Changing a minibinder against aspartate kinase

A methionine stands on a helix of aspartate kinase from Bacteroidota, with an arginine one turn along and lysines on a nearby loop. This is the site for a 64-residue helical minibinder. Every structure and effect described here is a computational prediction, and none has been confirmed by experiment.

Target sequence, possibly one domain of the enzyme: MITIPQAVETIIKEQPFISEALAEGLINVSALARKIKPDIEKILMKEIKHGAIVMALNRLNPQVEISLNRGIDKMISMLGDIIVRSDLSDYTYKNSDTLIQCHSKVFEMIAPHQDTFYTLVRGVHESNLVISSLHTNLVDEYFTHEVLHLKKENLSAITLKLHESNTQVPGFYYYILKAIAWEGINIAEVISTSYEFTVLVNDEDVDRAFSVLNKLRKKK

Starting binder: SREVMKEVIQILEDLVARLQSDIKWFFENNPEPTDEQLQDLKDEVEDDVEDTLDYVIELIKKNQ

Here is the predicted structure of the unmutated complex.
Amino acid sequence: MITIPQAVETIIKEQPFISEALAEGLINVSALARKIKPDIEKILMKEIKHGAIVMALNRLNPQVEISLNRGIDKMISMLGDIIVRSDLSDYTYKNSDTLIQCHSKVFEMIAPHQDTFYTLVRGVHESNLVISSLHTNLVDEYFTHEVLHLKKENLSAITLKLHESNTQVPGFYYYILKAIAWEGINIAEVISTSYEFTVLVNDEDVDRAFSVLNKLRKKK
Amino acid sequence: SREVMKEVIQILEDLVARLQSDIKWFFENNPEPTDEQLQDLKDEVEDDVEDTLDYVIELIKKNQ
């Protein structure tokens, strides 16, 4: 049997935007209670008095504030350098038996050019590659017989160096992506490794995207 | 049954302990409560008591 406090806790902890605002003291608790009341009543399958929800939120609030602030703030303070690479093109191809050979040919041709940005991701039904626009003629030539699903041009990659423990903080990547989204910047691609988090944005947005991420990195 | 009555007693004892703890917490955190805050507490107590007693009543009825 789920109690009113348990139902409130479940809903609040599943909504990072509300949890963050509540932890910062930016939410009118009575208004929040009215907003979540239908969801609480649906979970409990009965009508619940408004004030019971208000009281459950008040009893929960101190624990939410402590939990959210410790994890994300710590990880933000440990962000490293930001690296920008411009003039990139993003290709998405349907998977085939010959696709990897195409990648091998392109990679052999660009190998002498140190610092060339090149990524390959093989998914379930399609594969994605990101490459310097200087070498798109190679992709067009060697992938002629492959099925192209999507091509994006005029992209820049912004790479954030990460602390090795960053994968243990729920909501960390969301927090970064949220900052970029609030500036109205479209993200063309996200590439993540153990120690690097990369977003691809249009070239025209790169300065604003860099400023957003740099502000996050310089926070205490 | 004897097992049912043990469960009923435990549920009621837990309710009393919970209400005492919740009311104490409320006045410790709100030493001069507003009328709205008092209504919120009243709503909480009423819902908890009603839910608990409704459950106990149904439990007793099903085991008669």

That methionine is target Met55. The binder's first helix lies against it and target Asn58 and Arg59, while the acidic second helix runs past target Gly51 and Ala52 to Lys49 and Lys46. Each mutant is made from, and compared with, the current lead, initially the starting binder.

1. The predicted grip of the D43L mutant on the target loosens. Binder Asp43, on the second helix, rests against target Lys49 and Gly51 and hydrogen-bonds to the Gly51 backbone. A leucine side chain cannot make that bond, which may contribute, but the mutant cannot be placed reliably enough to tell.

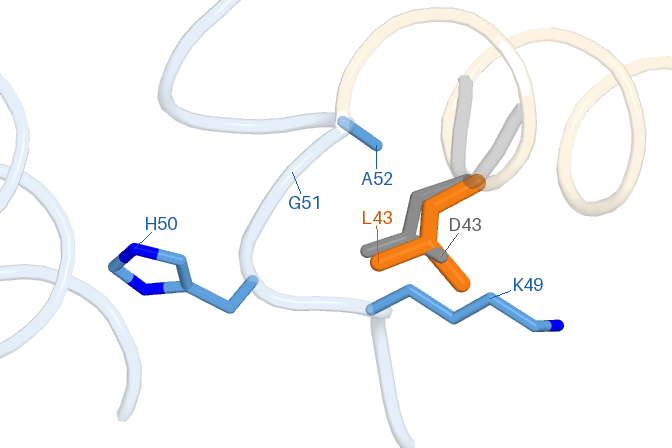
D43L laid onto the earlier pose near target Lys49 and Gly51, with the old side chain gray, the new one orange and target residues blue. The close-ups each come from a single predicted structure, whose polar contacts are dashed; the text follows the consensus of the predictions, so the two can differ.

2. Next comes W25F, and the result is a looser predicted binder than the current lead. Binder Trp25, on the first helix, lies against target Asn58 and Arg59. The smaller phenylalanine ring plausibly covers them less well, though its position is uncertain.

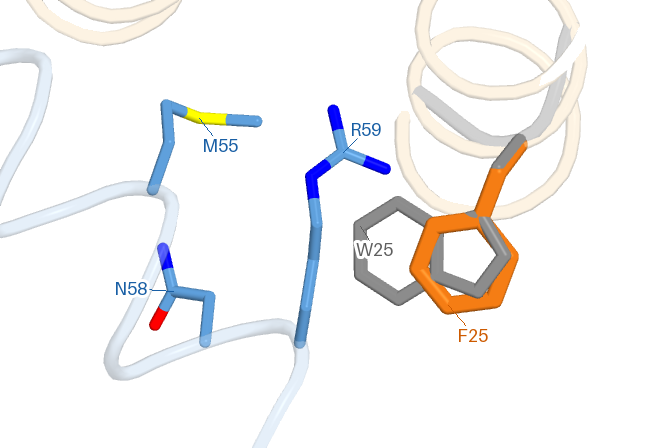
W25F laid onto the earlier pose, beside target Met55, Asn58 and Arg59.

3. The model suggests that E44Q hinders recognition of the target. Binder Glu44, on the second helix, touches target Ala52 and Met55 and forms a salt bridge with Arg59. No dependable pose emerges, but glutamine has similar size and no charge, so it probably gives up the bridge with nothing in return.

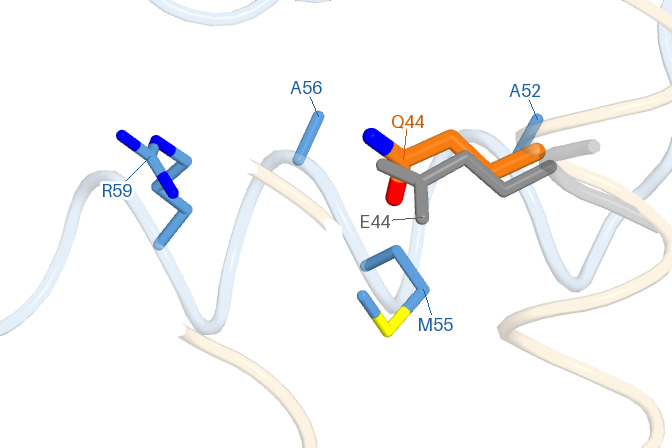
E44Q with target Ala52, Met55 and Arg59.

4. After D47W, the binder is expected to bind more loosely. Binder Asp47, on the second helix, sits against target Ala52 and holds Lys49 by both a backbone hydrogen bond and a salt bridge. Bulky, neutral tryptophan seems unable to fill that role, and the mutant's placement is unresolved.

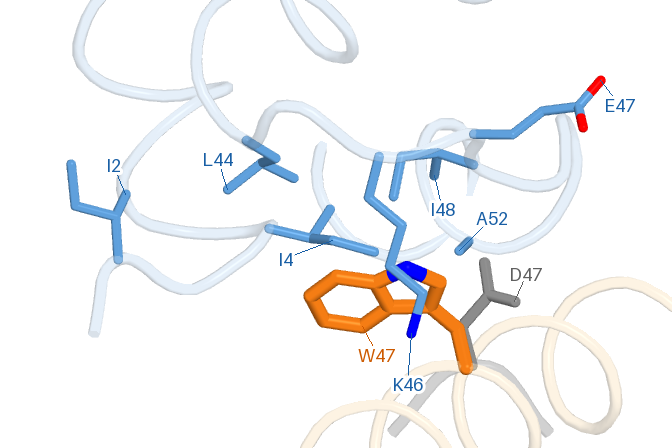
D47W with target Ile4, Leu44, Lys46, Ile48 and Ala52.

5. When introduced into this binder, L41V has little effect on predicted binding. Binder Leu41, on the second helix, only grazes target Met55 and Arg59, whereas valine settles against Met55. This exchange of nonpolar side chains brings no evident advantage, so Leu41 stays.

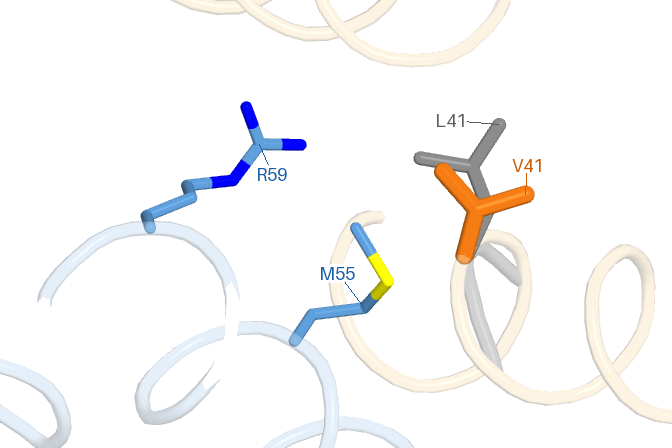
L41V beside target Met55 and Arg59.

6. E44D, applied to this binder, yields a looser binder in the prediction. Aspartate keeps the charge of binder Glu44 but is one carbon shorter, so it may reach target Arg59 and Met55 less well. Without a trustworthy pose, that remains an inference.

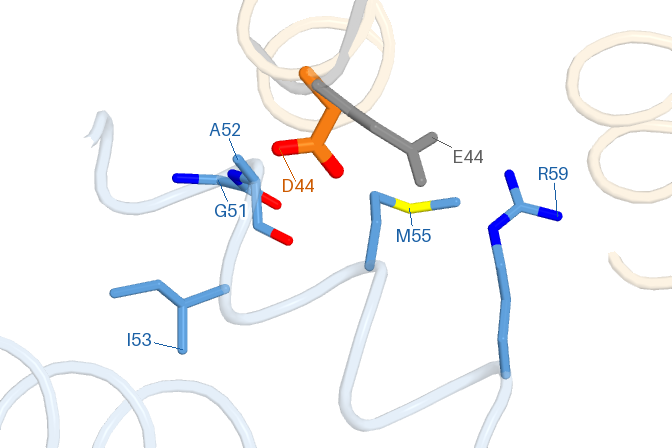
E44D laid onto the earlier pose, near target Ala52, Met55 and Arg59.

7. The modelled grip of the D51H mutant tightens greatly, and it becomes the current lead. Binder Asp51, on the second helix, forms a salt bridge with target Lys46. Histidine gives up the bridge but still touches Lys46, reaches target Met1 and Leu44, and hydrogen-bonds to the Ile2 backbone. A polar ring seems to suit this mix of nonpolar side chains and exposed backbone. Elsewhere, binder Arg18 meets target Thr3, and binder Glu50 switches its salt bridge from target Lys49 to Lys46. Binder Asp43 loses its hydrogen bond to target Gly51, and binder Glu46 its packing against target Lys49.

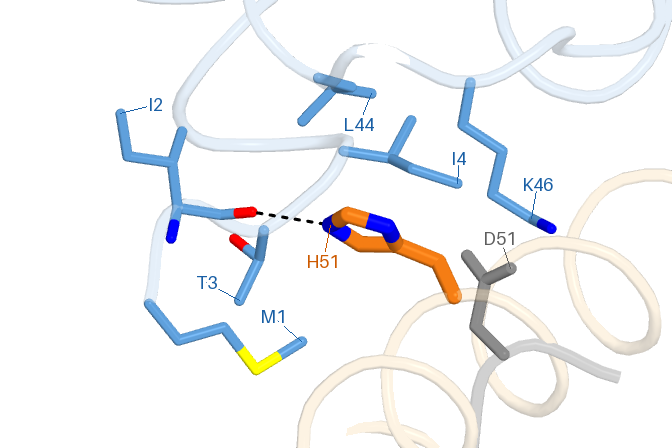
D51H with target Met1, Ile2, Leu44 and Lys46.

8. The change under evaluation is I11T, and the mutant is computed to bind about as tightly as the current lead. Binder Ile11, on the first helix, leans on target Met1, which the smaller threonine scarcely reaches. Binder Arg18 also leaves target Thr3. Both contacts appear dispensable, and the change is not kept.

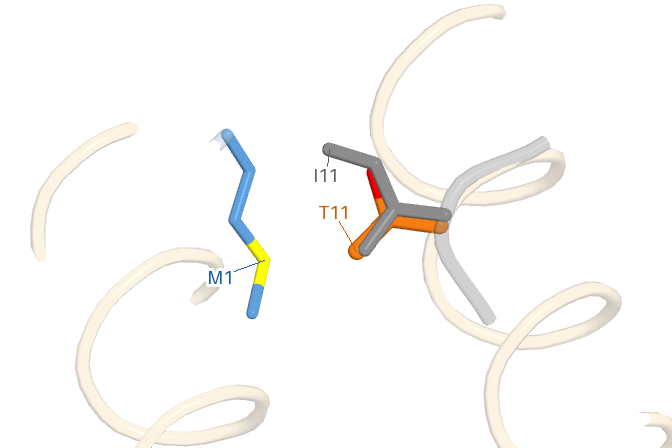
I11T beside target Met1.

9. The model suggests that F26S weakens recognition of the target. Binder Phe26, on the first helix, covers target Met55, while serine instead hydrogen-bonds to target Arg59. Binder Arg18 and Leu41 gain contact with target Pro5 and Met55, respectively, but these additions apparently cannot replace the aromatic ring.

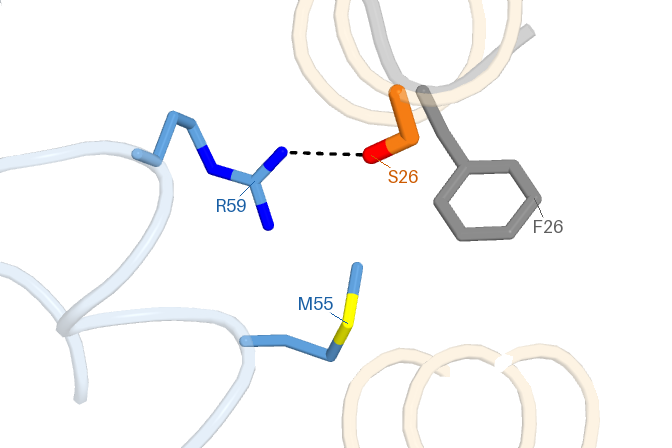
F26S with target Met55 and Arg59.

10. After F26Y, the binder is predicted to hold on more loosely. Tyrosine lies against target Met55 as binder Phe26 does, so the contacts do not explain the loss. Both replacements at this position carry a hydroxyl, hinting that a wholly nonpolar side chain is preferred.

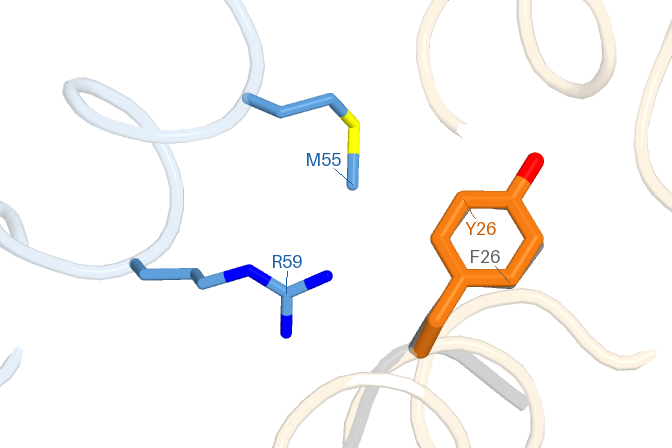
F26Y with target Met55 and Arg59.

11. Introducing D48E leaves modelled binding about the same. Binder Asp48, on the second helix, just brushes target Ile4, and the longer glutamate reaches both Ile4 and Pro5. A charged side chain may gain little from these nonpolar neighbours, and Asp48 stays.

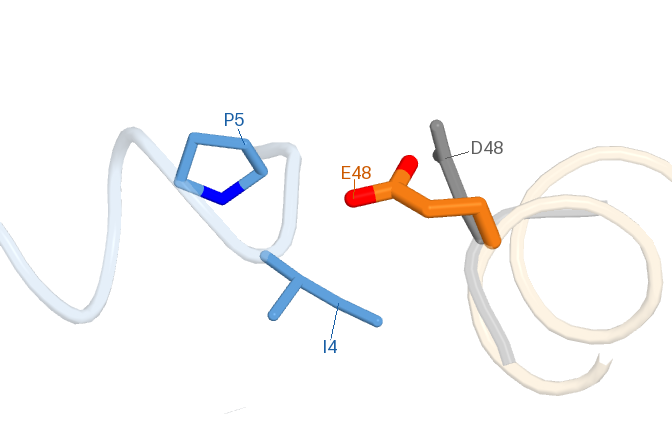
D48E beside target Ile4 and Pro5.

12. D47E yields a looser predicted binder. Glutamate keeps binder Asp47's hydrogen bond to the target Lys49 backbone and adds contact with target Ile48, but loses the Lys49 salt bridge. Binder Arg18 also parts from target Thr3, and binder Glu50 from target Lys46. The extra carbon seems to spoil a close fit to the loop.

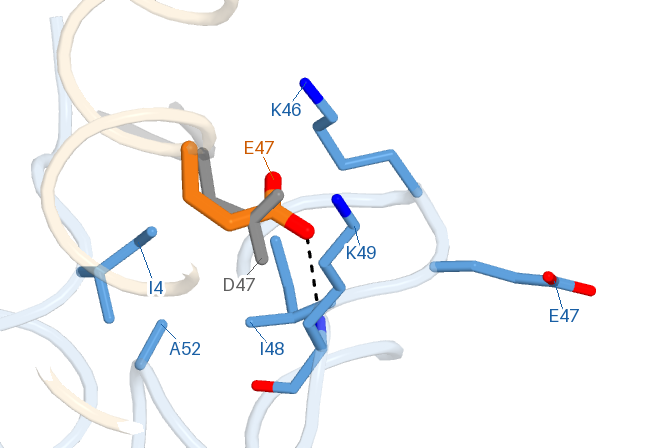
D47E with target Lys46, Ile48, Lys49 and Ala52.

13. The computed grip of the E44Y mutant tightens greatly, and the change joins D51H in the current lead. Tyrosine forfeits binder Glu44's salt bridge to target Arg59, stays against target Ala52 and Met55, and extends to Pro5. Unlike glutamine or aspartate, it offers a broad ring to this nonpolar patch, which probably outweighs the lost bridge. Binder Ser21 now hydrogen-bonds to target Arg59, and binder Trp25 and Leu41 close in on target Met55 as binder Asp40 leaves it. Binder Asp22 retains only its salt bridge to target Arg59.

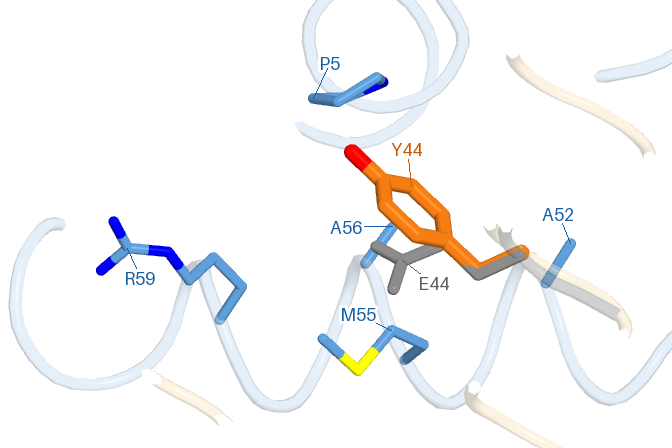
E44Y with target Pro5, Ala52, Met55 and Arg59.

14. Next is E32D, and the mutant is expected to bind about as tightly as the current lead. Binder position 32 lies in a loop, where neither acid makes lasting contact with the target, so length presumably matters little. Glu32 stays.

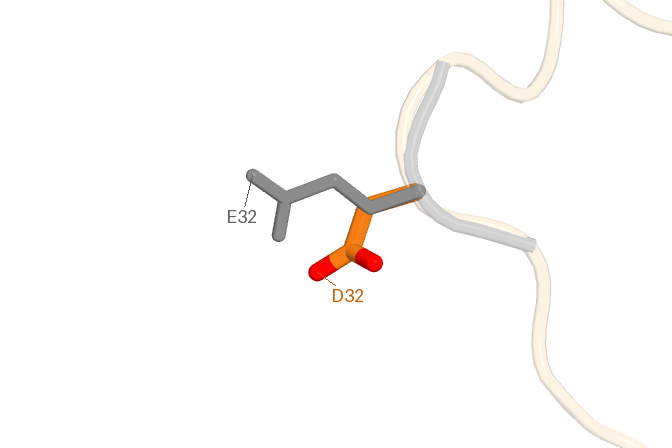
E32D, with no target residue close enough to be drawn.

15. The model suggests that D40Y hardly affects recognition of the target. Binder Asp40, on the second helix, touches target Gly51 and Val54, and tyrosine touches the same residues. The larger side chain finds no new partner and is not kept.

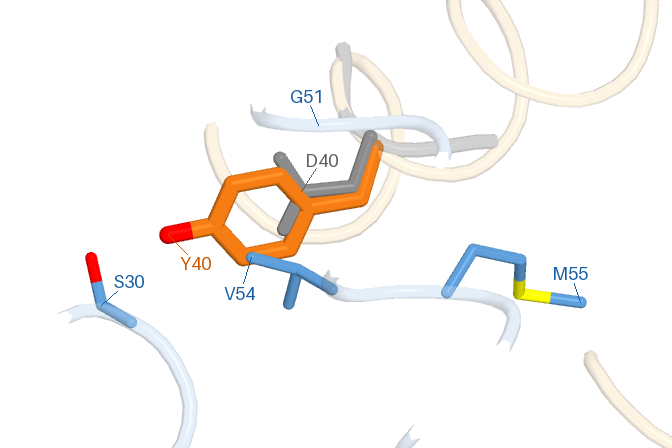
D40Y with target Gly51, Val54 and Met55.

16. After D47Y, the binder is expected to bind more loosely. Tyrosine lies against target Ile4, Leu44, Lys46 and Ile48 but abandons binder Asp47's hydrogen bond and salt bridge to target Lys49. Binder Tyr44 shifts from target Pro5 to Ile4 and Ala56, binder Glu46 loses its bridge to target Lys49, and binder Arg18 leaves target Thr3. The added packing seems a poor substitute for the short acid's hold on the loop.

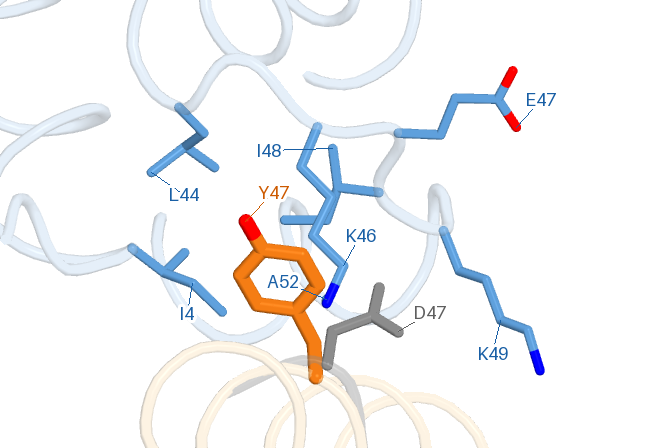
D47Y with target Ile4, Leu44, Lys46, Ile48 and Lys49.

17. When introduced into the current lead, H51E impairs predicted binding. Binder His51 hydrogen-bonds to the target Ile2 backbone and nestles against Leu44 and Lys46, whereas glutamate only skims target Met1, Leu44 and Lys46. Binder Asp43 regains its bond to the target Gly51 backbone without making up the difference. Both acids fare worse than histidine here, consistent with a need for its ring and hydrogen bond.

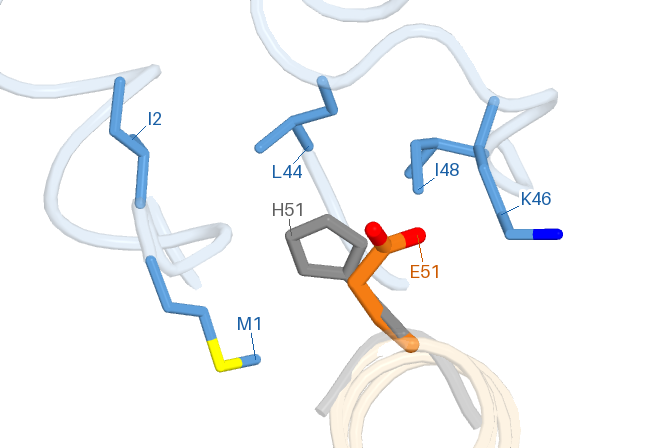
H51E with target Met1, Ile2, Leu44 and Lys46.

18. E46K yields a binder predicted to be roughly equivalent to the current lead. On the second helix, binder Glu46's salt bridge with target Lys49 gives way to neighbouring positive charges, and binder Glu50 loses its hold on target Lys46. Such bridges may be worth little where water screens the charges. Glu46 stays.

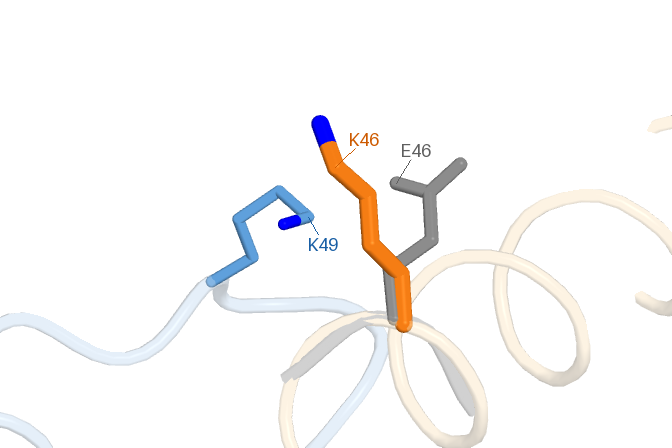
E46K beside target Lys49.

The best design overall carries D51H and E44Y. Its interface is modelled with confidence, and it is predicted to bind far better than the starting binder.

Final sequence: SREVMKEVIQILEDLVARLQSDIKWFFENNPEPTDEQLQDLKDYVEDDVEHTLDYVIELIKKNQ

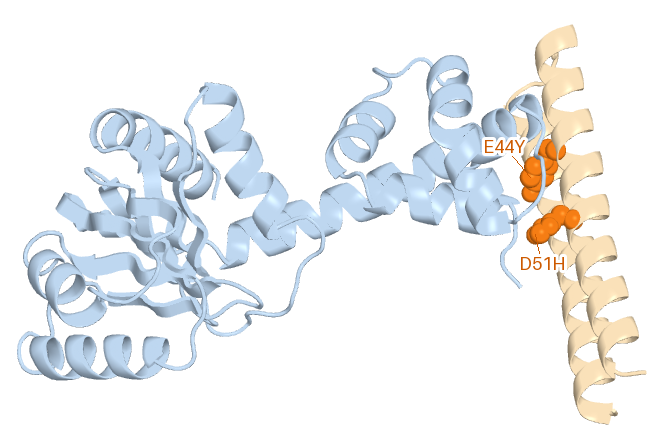
The whole final complex, target pale blue and binder pale orange, with the changed side chains, binder Tyr44 and His51, as orange spheres.

For this target, the predictions favor aromatic side chains around its Met55. Binder Tyr44 spans that residue and target Pro5 and Ala52, binder Phe26 supplies a nonpolar ring, and the larger binder Trp25 also covers target Asn58 and Arg59. At the target's loops they favor well-fitted polar groups: binder His51 for the target Ile2 backbone, and binder Asp47 for both the backbone and the charge of target Lys49. Aspartate is also preferred to leucine at binder position 43.

The predictions argue against a smaller ring at binder position 25, serine or tyrosine at 26, an acid or glutamine at 44, a longer or bulkier side chain at 47, and an acid at 51. Binder positions 11, 32, 40, 41, 46 and 48 tolerate the changes tried, so an extra contact or salt bridge does not by itself promise tighter predicted binding.